Researcher: The target is a DUF2285 domain-containing protein from Sphingopyxis.

Target sequence: MTVTPPPRPENLDFPDTILPYDRANILTYARVLDVAEGRDIIDGRDWREASIIILGCNPDQDEPAARRCWDAHVARARWIISEGLPLFLAGDGKQCER

Starting minibinder: SPFTLEDARLMRADVDAYGGPSDAPYTKRAYKHLKPFLDELDRLEAEGIELSERELSRMAAVAIMRALGPEELLLLLQ

In silico complex, binder last:
């Protein structure tokens, strides 16, 4: 019945494989990239405000933590486009190296 | 691993929570590319058409590429 939301990777340590968190946060990654790449023409090019709205960060309380979270999600979203998408298409049994 | 219907349901819930491209900050481009994919899945379900795991993953990958990928690359092809 209930599905617990997938947790963010501990310490924002993203592996080179697709996580449940990634599958649940495609919209999140798209929004983060729109800000980081200057694609959103509404007022929100500021990572600080976007980190609050998109990622639920509190930069007023802990700006370095909010920045790390923001930077990690930007980097993750870019990885998904470049290397992660083939893993979505790979199907069964190809995630682990032998 | 392939994209599943459960993944699509989670994405739909996310997209619906924001109410449309003009209702929430920073959603316009993502909504533009993700919503049509999700609506197509809903339409196929309503028609009783079941996609294979591979077909679903291909549709999802296209939608994800459009939502996350740079639009500028299309201009370089002109």
């Amino acid at each position: 019945m209930t599905v617990t939301p997938p947790p963010r990777p501990e310490n924002l340590d993203f592996p080179d494989t697709i996580l449940p968190y990634d599958r649940a946060n495609i919209l999140t990654y798209a929004r983060v990239l729109d800000v980081a790449e200057g694609r959103d023409i509404i007022d929100g090019r500021d990572w600080r405000e976007a980190s609050i709205i998109i990622l639920g960060c509190n930069p007023d309380q802990d700006e370095p933590a909010a920045r790390r979270c923001w930077d990690a999600h930007v980097a993750r979203a870019r990885w998904i486009i470049s290397e992660g998408l083939p893993l979505f298409l790979a199907g069964d049994g190809k995630q682990c190296e032998r | 691993s392939p994209f599943t219907l459960e993944d699509a349901r989670l994405m739909r819930a996310d997209v619906d929570a924001y109410g449309g491209p003009s209702d929430a900050p920073y959603t316009k481009r993502a909504y533009k590319h993700l919503k049509p994919f999700l609506d197509e899945l809903d339409r196929l379900e309503a028609e009783g058409i079941e996609l294979s795991e591979r077909e679903l993953s291909r549709m999802a990958a296209v939608a994800i590429m459009r939502a996350l990928g740079p639009e500028e690359l299309l201009l370089l092809l002109q």

Modeller: All structures and outcomes here are model predictions, untested by experiment.

Researcher: What happens with arginine in place of the binder's Ala30?

Modeller: Predicted binding is much weaker. The alanine, in helix 2, only grazes target Leu27, Ala30 and Asp34, and with arginine no reliable complex emerges. There may be too little room for a long, charged side chain. The starting design stays as the reference, the design to beat.

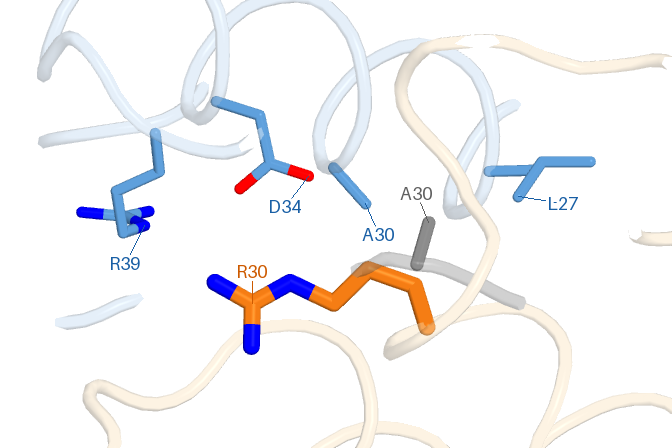
Arginine in place of Ala30 near target Leu27, Ala30, Asp34 and Arg39, with the old side chain gray, the new one orange and target residues blue. In every panel, a dashed line is a polar contact in that particular model; the discussion ignores those that don't recur across predictions.

Researcher: And asparagine in place of Leu34, in the same helix?

Modeller: That is a predicted loss. Leucine rests against target Ile26 and Leu27, whereas asparagine just brushes Ile26, probably a poor polar match for this hydrophobic patch. The binder repositions, making some new contacts but losing its Asp7 salt bridge to target Arg23. The reference stays.

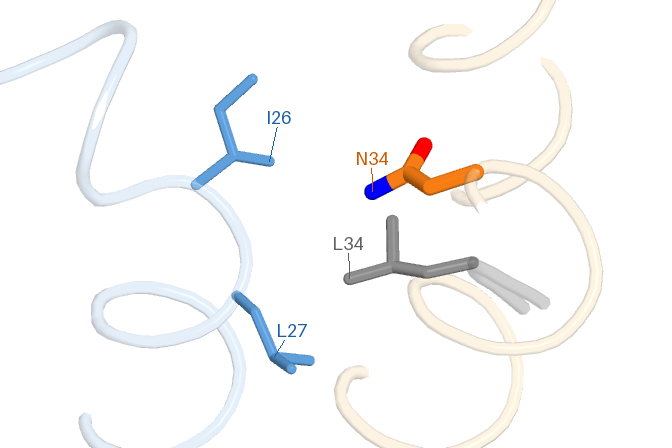
Asparagine in place of Leu34, with target Ile26 and Leu27.

Researcher: What about lysine in place of Asp7, in binder helix 1?

Modeller: The predicted loss is large, and the candidate is dropped. Aspartate forms that salt bridge with target Arg23, while lysine leaves the binder's placement uncertain. Setting one positive charge against another is the likely cause.

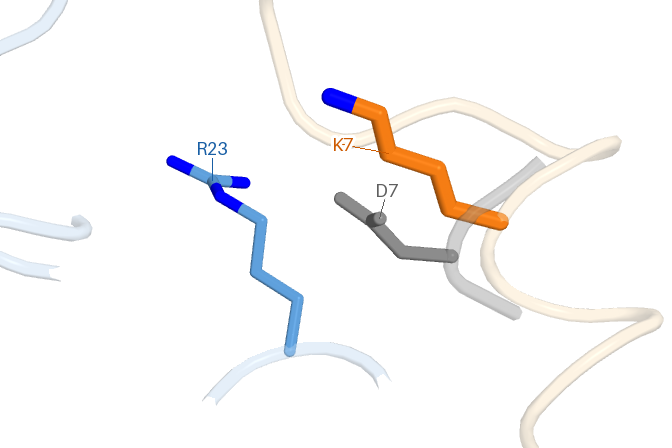
Lysine in place of Asp7, laid onto the earlier design's pose, with target Arg23.

Researcher: Further along that helix, how does phenylalanine in place of Asp14 fare?

Modeller: Predicted binding is far weaker, so the reference is unchanged. Aspartate lies against target Leu27, but phenylalanine yields no dependable arrangement. Despite the hydrophobic neighbour, a bulky ring may not fit here.

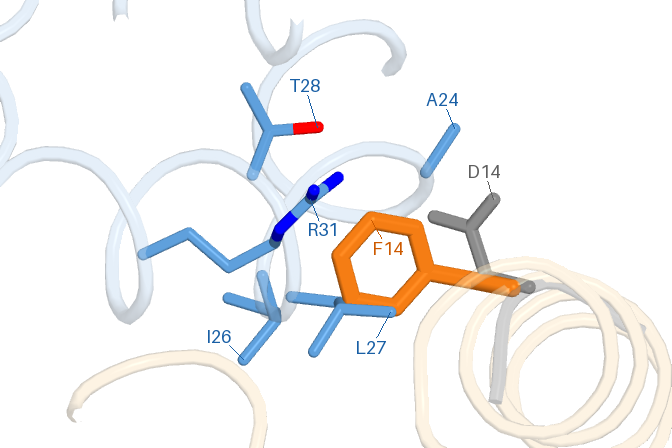
Phenylalanine in place of Asp14, laid onto the earlier design's pose, with target Ala24, Ile26, Leu27, Thr28 and Arg31.

Researcher: Suppose the binder has lysine in place of Ala30.

Modeller: It suffers a large predicted loss and is set aside. Alanine's light contact with target Leu27, Ala30 and Asp34 again gives way to an uncertain complex. Both lysine and arginine could in principle pair with Asp34, so their length may be the obstacle, though size and charge are not separated here.

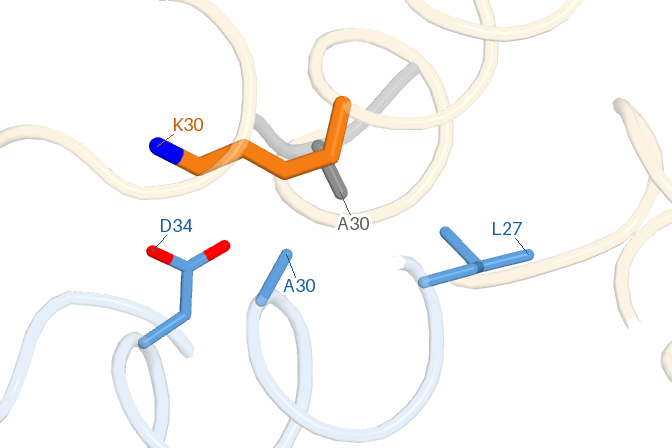
Lysine in place of Ala30, with target Leu27, Ala30 and Asp34.

Researcher: What does glutamate in place of Leu75 do, in binder helix 4?

Modeller: Predicted binding is stronger, and this candidate becomes the reference. Neither side chain keeps in contact with the target. Elsewhere, binder Ala61 gains contact with target Leu85, and binder Pro2 leaves target Gly91. These small changes don't clearly explain the gain.

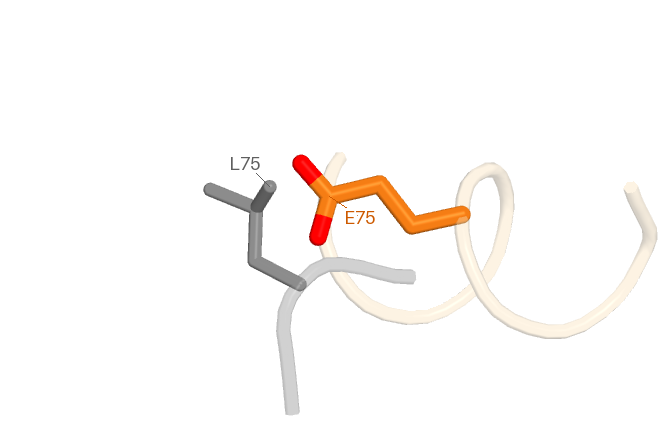
Glutamate in place of Leu75, with the old binder laid onto the new pose and no target residue near enough to draw.

Researcher: And glutamate in place of Lys32, in binder helix 2?

Modeller: This brings a large predicted gain and is carried forward with Glu75. Position 32 has no lasting target contact before or after, but the binder settles differently. Its Phe3 moves from target Phe88 to Arg23, its Leu10 meets target Pro6, and its Asp14 meets target Ala24. Binder Met11 leaves target Ile26, and binder Tyr18 loses its hydrogen bond to target Arg31. The charge reversal may favor this arrangement indirectly, but the contacts don't show how.

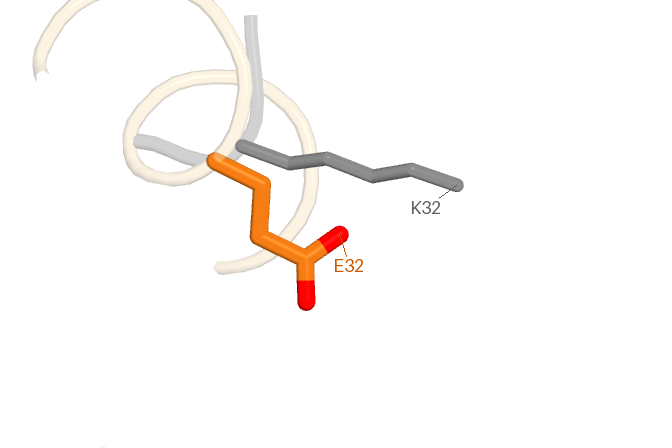
Glutamate in place of Lys32, with the old binder laid onto the new pose and no target residue near enough to draw.

Researcher: How about arginine in place of Met59, in binder helix 3?

Modeller: Predicted binding is about the same. Neither residue engages the target consistently, which may be why the charge is tolerated, and binder Arg9 picks up target Val3 to no evident benefit. Methionine stays.

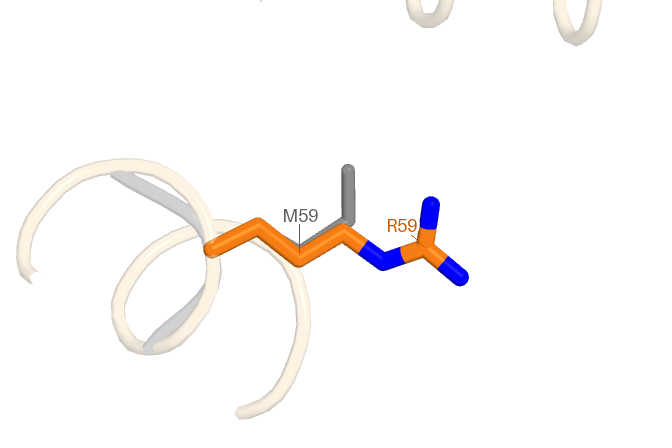
Arginine in place of Met59, with no target residue near enough to draw.

Researcher: What comes of asparagine in place of the binder's Asp14?

Modeller: A predicted gain, and the replacement joins the reference. In the repositioned binder, aspartate touches target Ala24, Asn25 and Leu27, and hydrogen-bonds to Thr28 and the backbone of Ile26, Leu27 and Thr28. Asparagine bonds just to Asn25 and Thr28, while binder Pro2 loses a backbone hydrogen bond to target Arg23. A neutral amide can both donate and accept hydrogen bonds and may cost less to bury than a charge. Taken with phenylalanine, this suggests a site suited to a compact polar group.

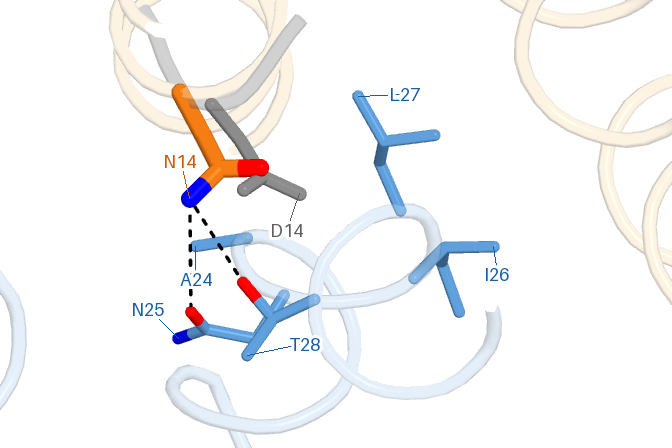
Asparagine in place of Asp14, with target Ala24, Asn25, Ile26, Leu27 and Thr28.

Researcher: And glutamate in place of Arg9, also in helix 1?

Modeller: There is no clear predicted change, so arginine remains. Glutamate rests on target Val3, where arginine has no persistent partner, but binder Asn14 loses its bond to target Asn25. Charge seems to matter little at this position.

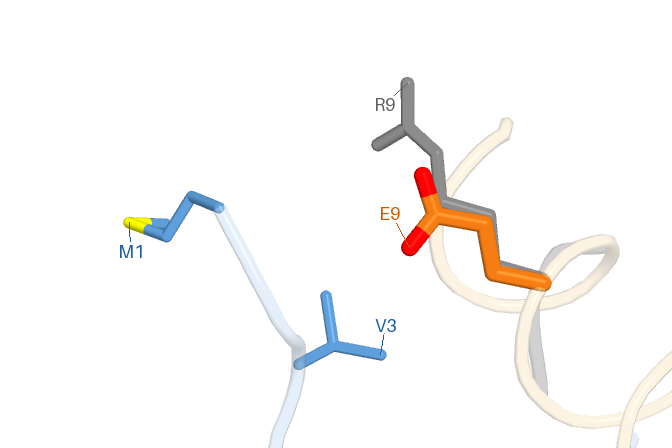
Glutamate in place of Arg9, with target Met1 and Val3.

Researcher: What if the binder carries histidine in place of Asp7?

Modeller: Predicted binding is weaker, and aspartate is kept. Histidine still touches target Arg23, but the salt bridge goes, along with binder Ser1's hydrogen bonds to that arginine. New contacts with target Val3 and Ala24 don't compensate. Together with lysine, this points to a need for negative charge.

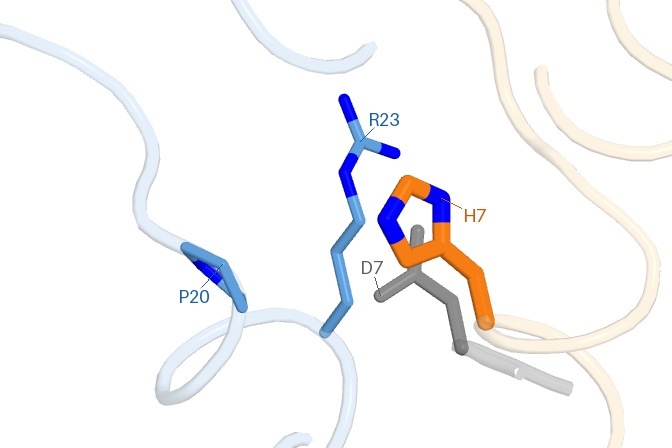
Histidine in place of Asp7, with target Pro20 and Arg23.

Researcher: How does lysine in place of Arg54 do, in binder helix 3?

Modeller: It is level with the reference in predicted binding and is not adopted. Arginine only skims target Asp92, and lysine holds no regular contact, so there is apparently little to lose.

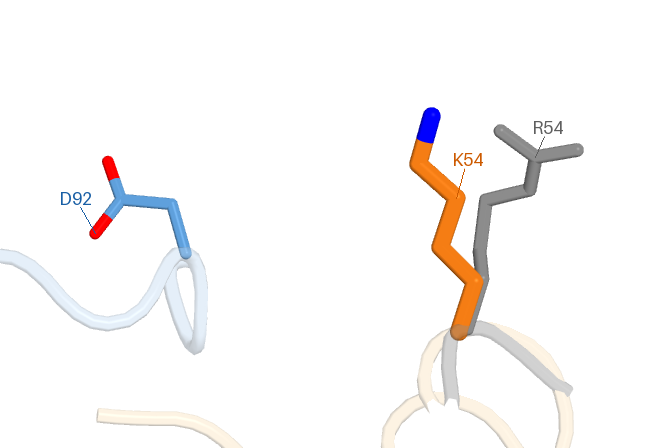
Lysine in place of Arg54, with target Asp92.

Researcher: And histidine in place of the binder's Leu34?

Modeller: Predicted binding is much weaker, so leucine stays. Histidine keeps target Ile26 but loses Leu27, as does binder Tyr31. Binder Asn14 trades target Asn25 for backbone bonds to Leu27 and Thr28. Both polar replacements at position 34 give up Leu27, suggesting that this patch needs a hydrophobic partner.

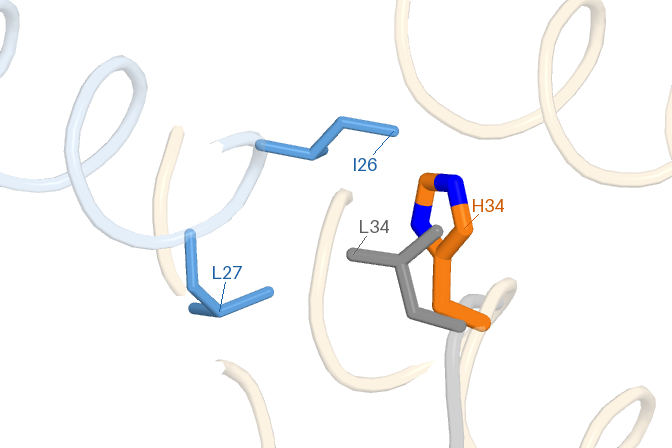
Histidine in place of Leu34, with target Ile26 and Leu27.

Researcher: What about methionine in place of Leu10, in binder helix 1?

Modeller: Predicted binding is essentially unchanged, and the reference stands. Leucine touches target Val3 and Pro6, and the longer methionine also reaches Thr4, Pro5 and Ala24. The added contact is mostly with a loop near the target's N-terminus, which may be too mobile to reward it.

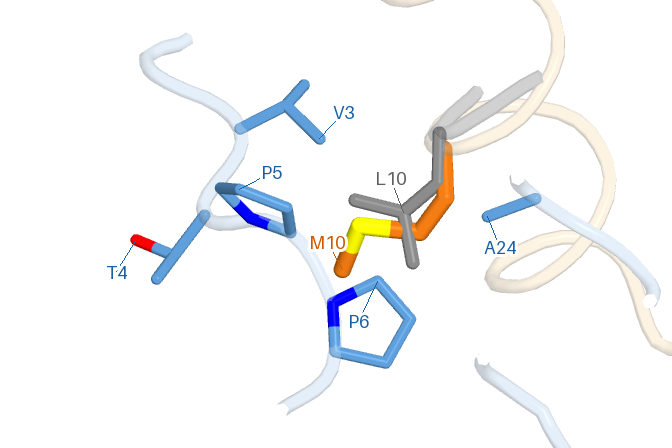
Methionine in place of Leu10, with target Val3, Thr4, Pro5, Pro6 and Ala24.

Researcher: In binder helix 3, what does phenylalanine in place of Arg58 give?

Modeller: A predicted loss, so it is not kept. Arginine forms a salt bridge with target Asp92, whereas the uncharged ring only grazes target Leu89. That, plus a new contact between binder Leu68 and target Ala30, seems too little to replace the charge pair.

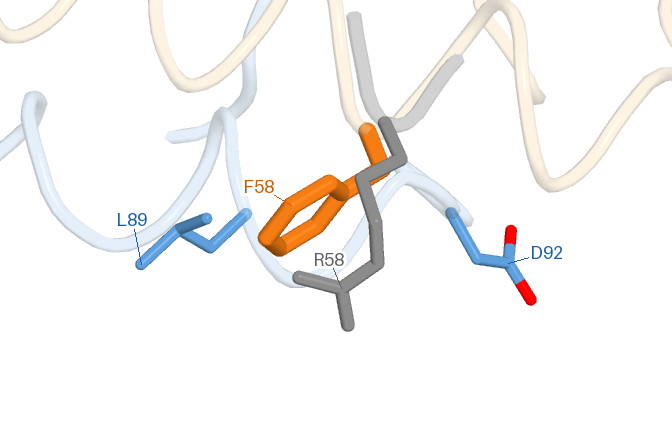
Phenylalanine in place of Arg58, with target Leu89 and Asp92.

Researcher: And alanine in place of Glu53, in that same helix?

Modeller: The predicted effect is neutral. Neither residue maintains contact with the target, so trimming the side chain probably removes nothing the interface uses. Glutamate remains.

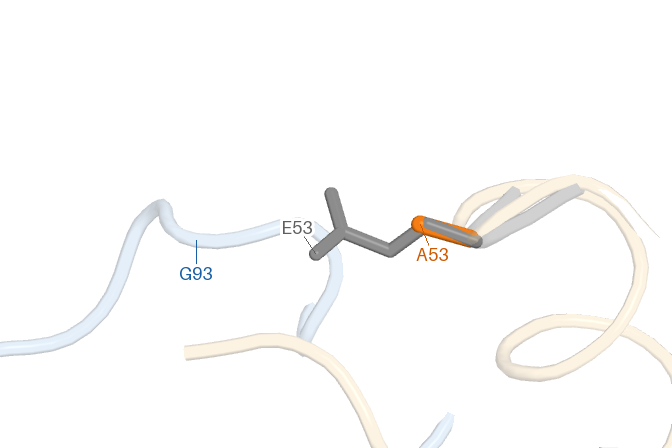
Alanine in place of Glu53, with target Gly93.

Researcher: What happens with arginine in place of Tyr26, in binder helix 2?

Modeller: Predicted binding holds about even, and tyrosine is retained. In the reference, tyrosine lies against target Ala30, Leu33, Asp34 and Ile81, with a backbone hydrogen bond to Asp34. Arginine keeps all of this except Ile81 and adds a salt bridge with target Glu37. The new charge pair may roughly offset the lost hydrophobic contact.

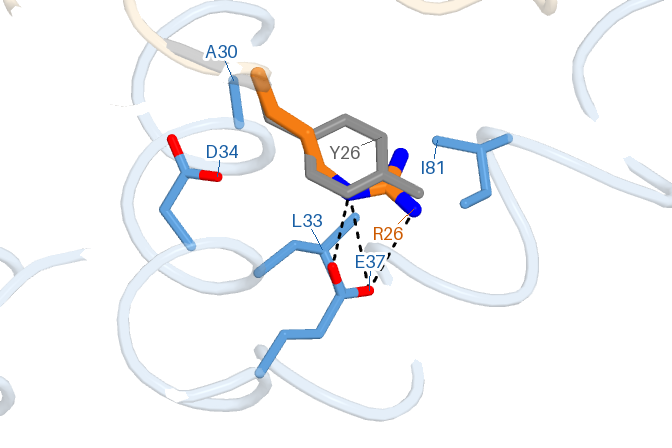
Arginine in place of Tyr26, with target Ala30, Leu33, Asp34, Glu37 and Ile81.

Researcher: Which design comes out best overall?

Modeller: The one with glutamate in place of Leu75, glutamate in place of Lys32 and asparagine in place of Asp14. Its predicted binding is much stronger than the starting design's, and its interface is modelled with confidence.

Final sequence: SPFTLEDARLMRANVDAYGGPSDAPYTKRAYEHLKPFLDELDRLEAEGIELSERELSRMAAVAIMRALGPEELLELLQ

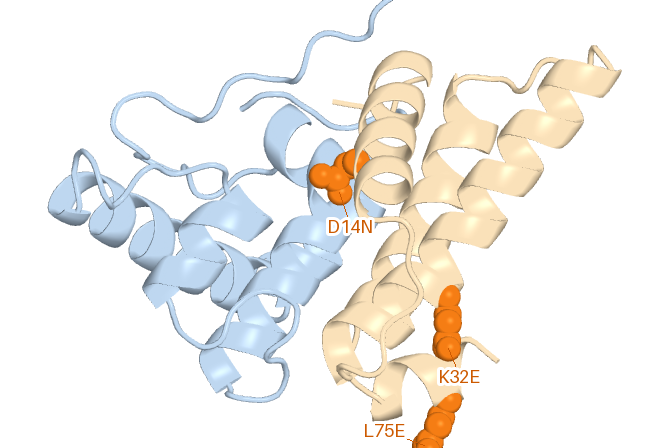
The whole final complex, with the target pale blue, the binder pale orange and the side chains that differ from the start as orange spheres.

Researcher: So what does this target want from a binder?

Modeller: The predictions favor a hydrophobic centre supported by well-placed polar partners. Binder Leu34 covers target Ile26 and Leu27, with binder Val15, Tyr18 and Tyr31 also against Leu27. Binder Ala61, Ile64, Met65 and Leu68 together cover target Ile26, Ile81, Leu85, Phe88 and Leu89, though no candidate varies those positions.

The favored polar partners are an acid at binder position 7 for target Arg23, a positive side chain at 58 for target Asp92, and a small neutral amide at 14 for target Asn25 and Thr28. Position 26 accepts tyrosine or arginine against target Ala30, Leu33 and Asp34. Glutamates at 32 and 75 are favored too, without lasting contacts of their own, while 9, 10, 53, 54 and 59 tolerate the replacements tried.

On the binder, the predictions argue against long positive side chains at 30, polar ones at 34, a bulky ring at 14, and giving up the salt bridge at either 7 or 58.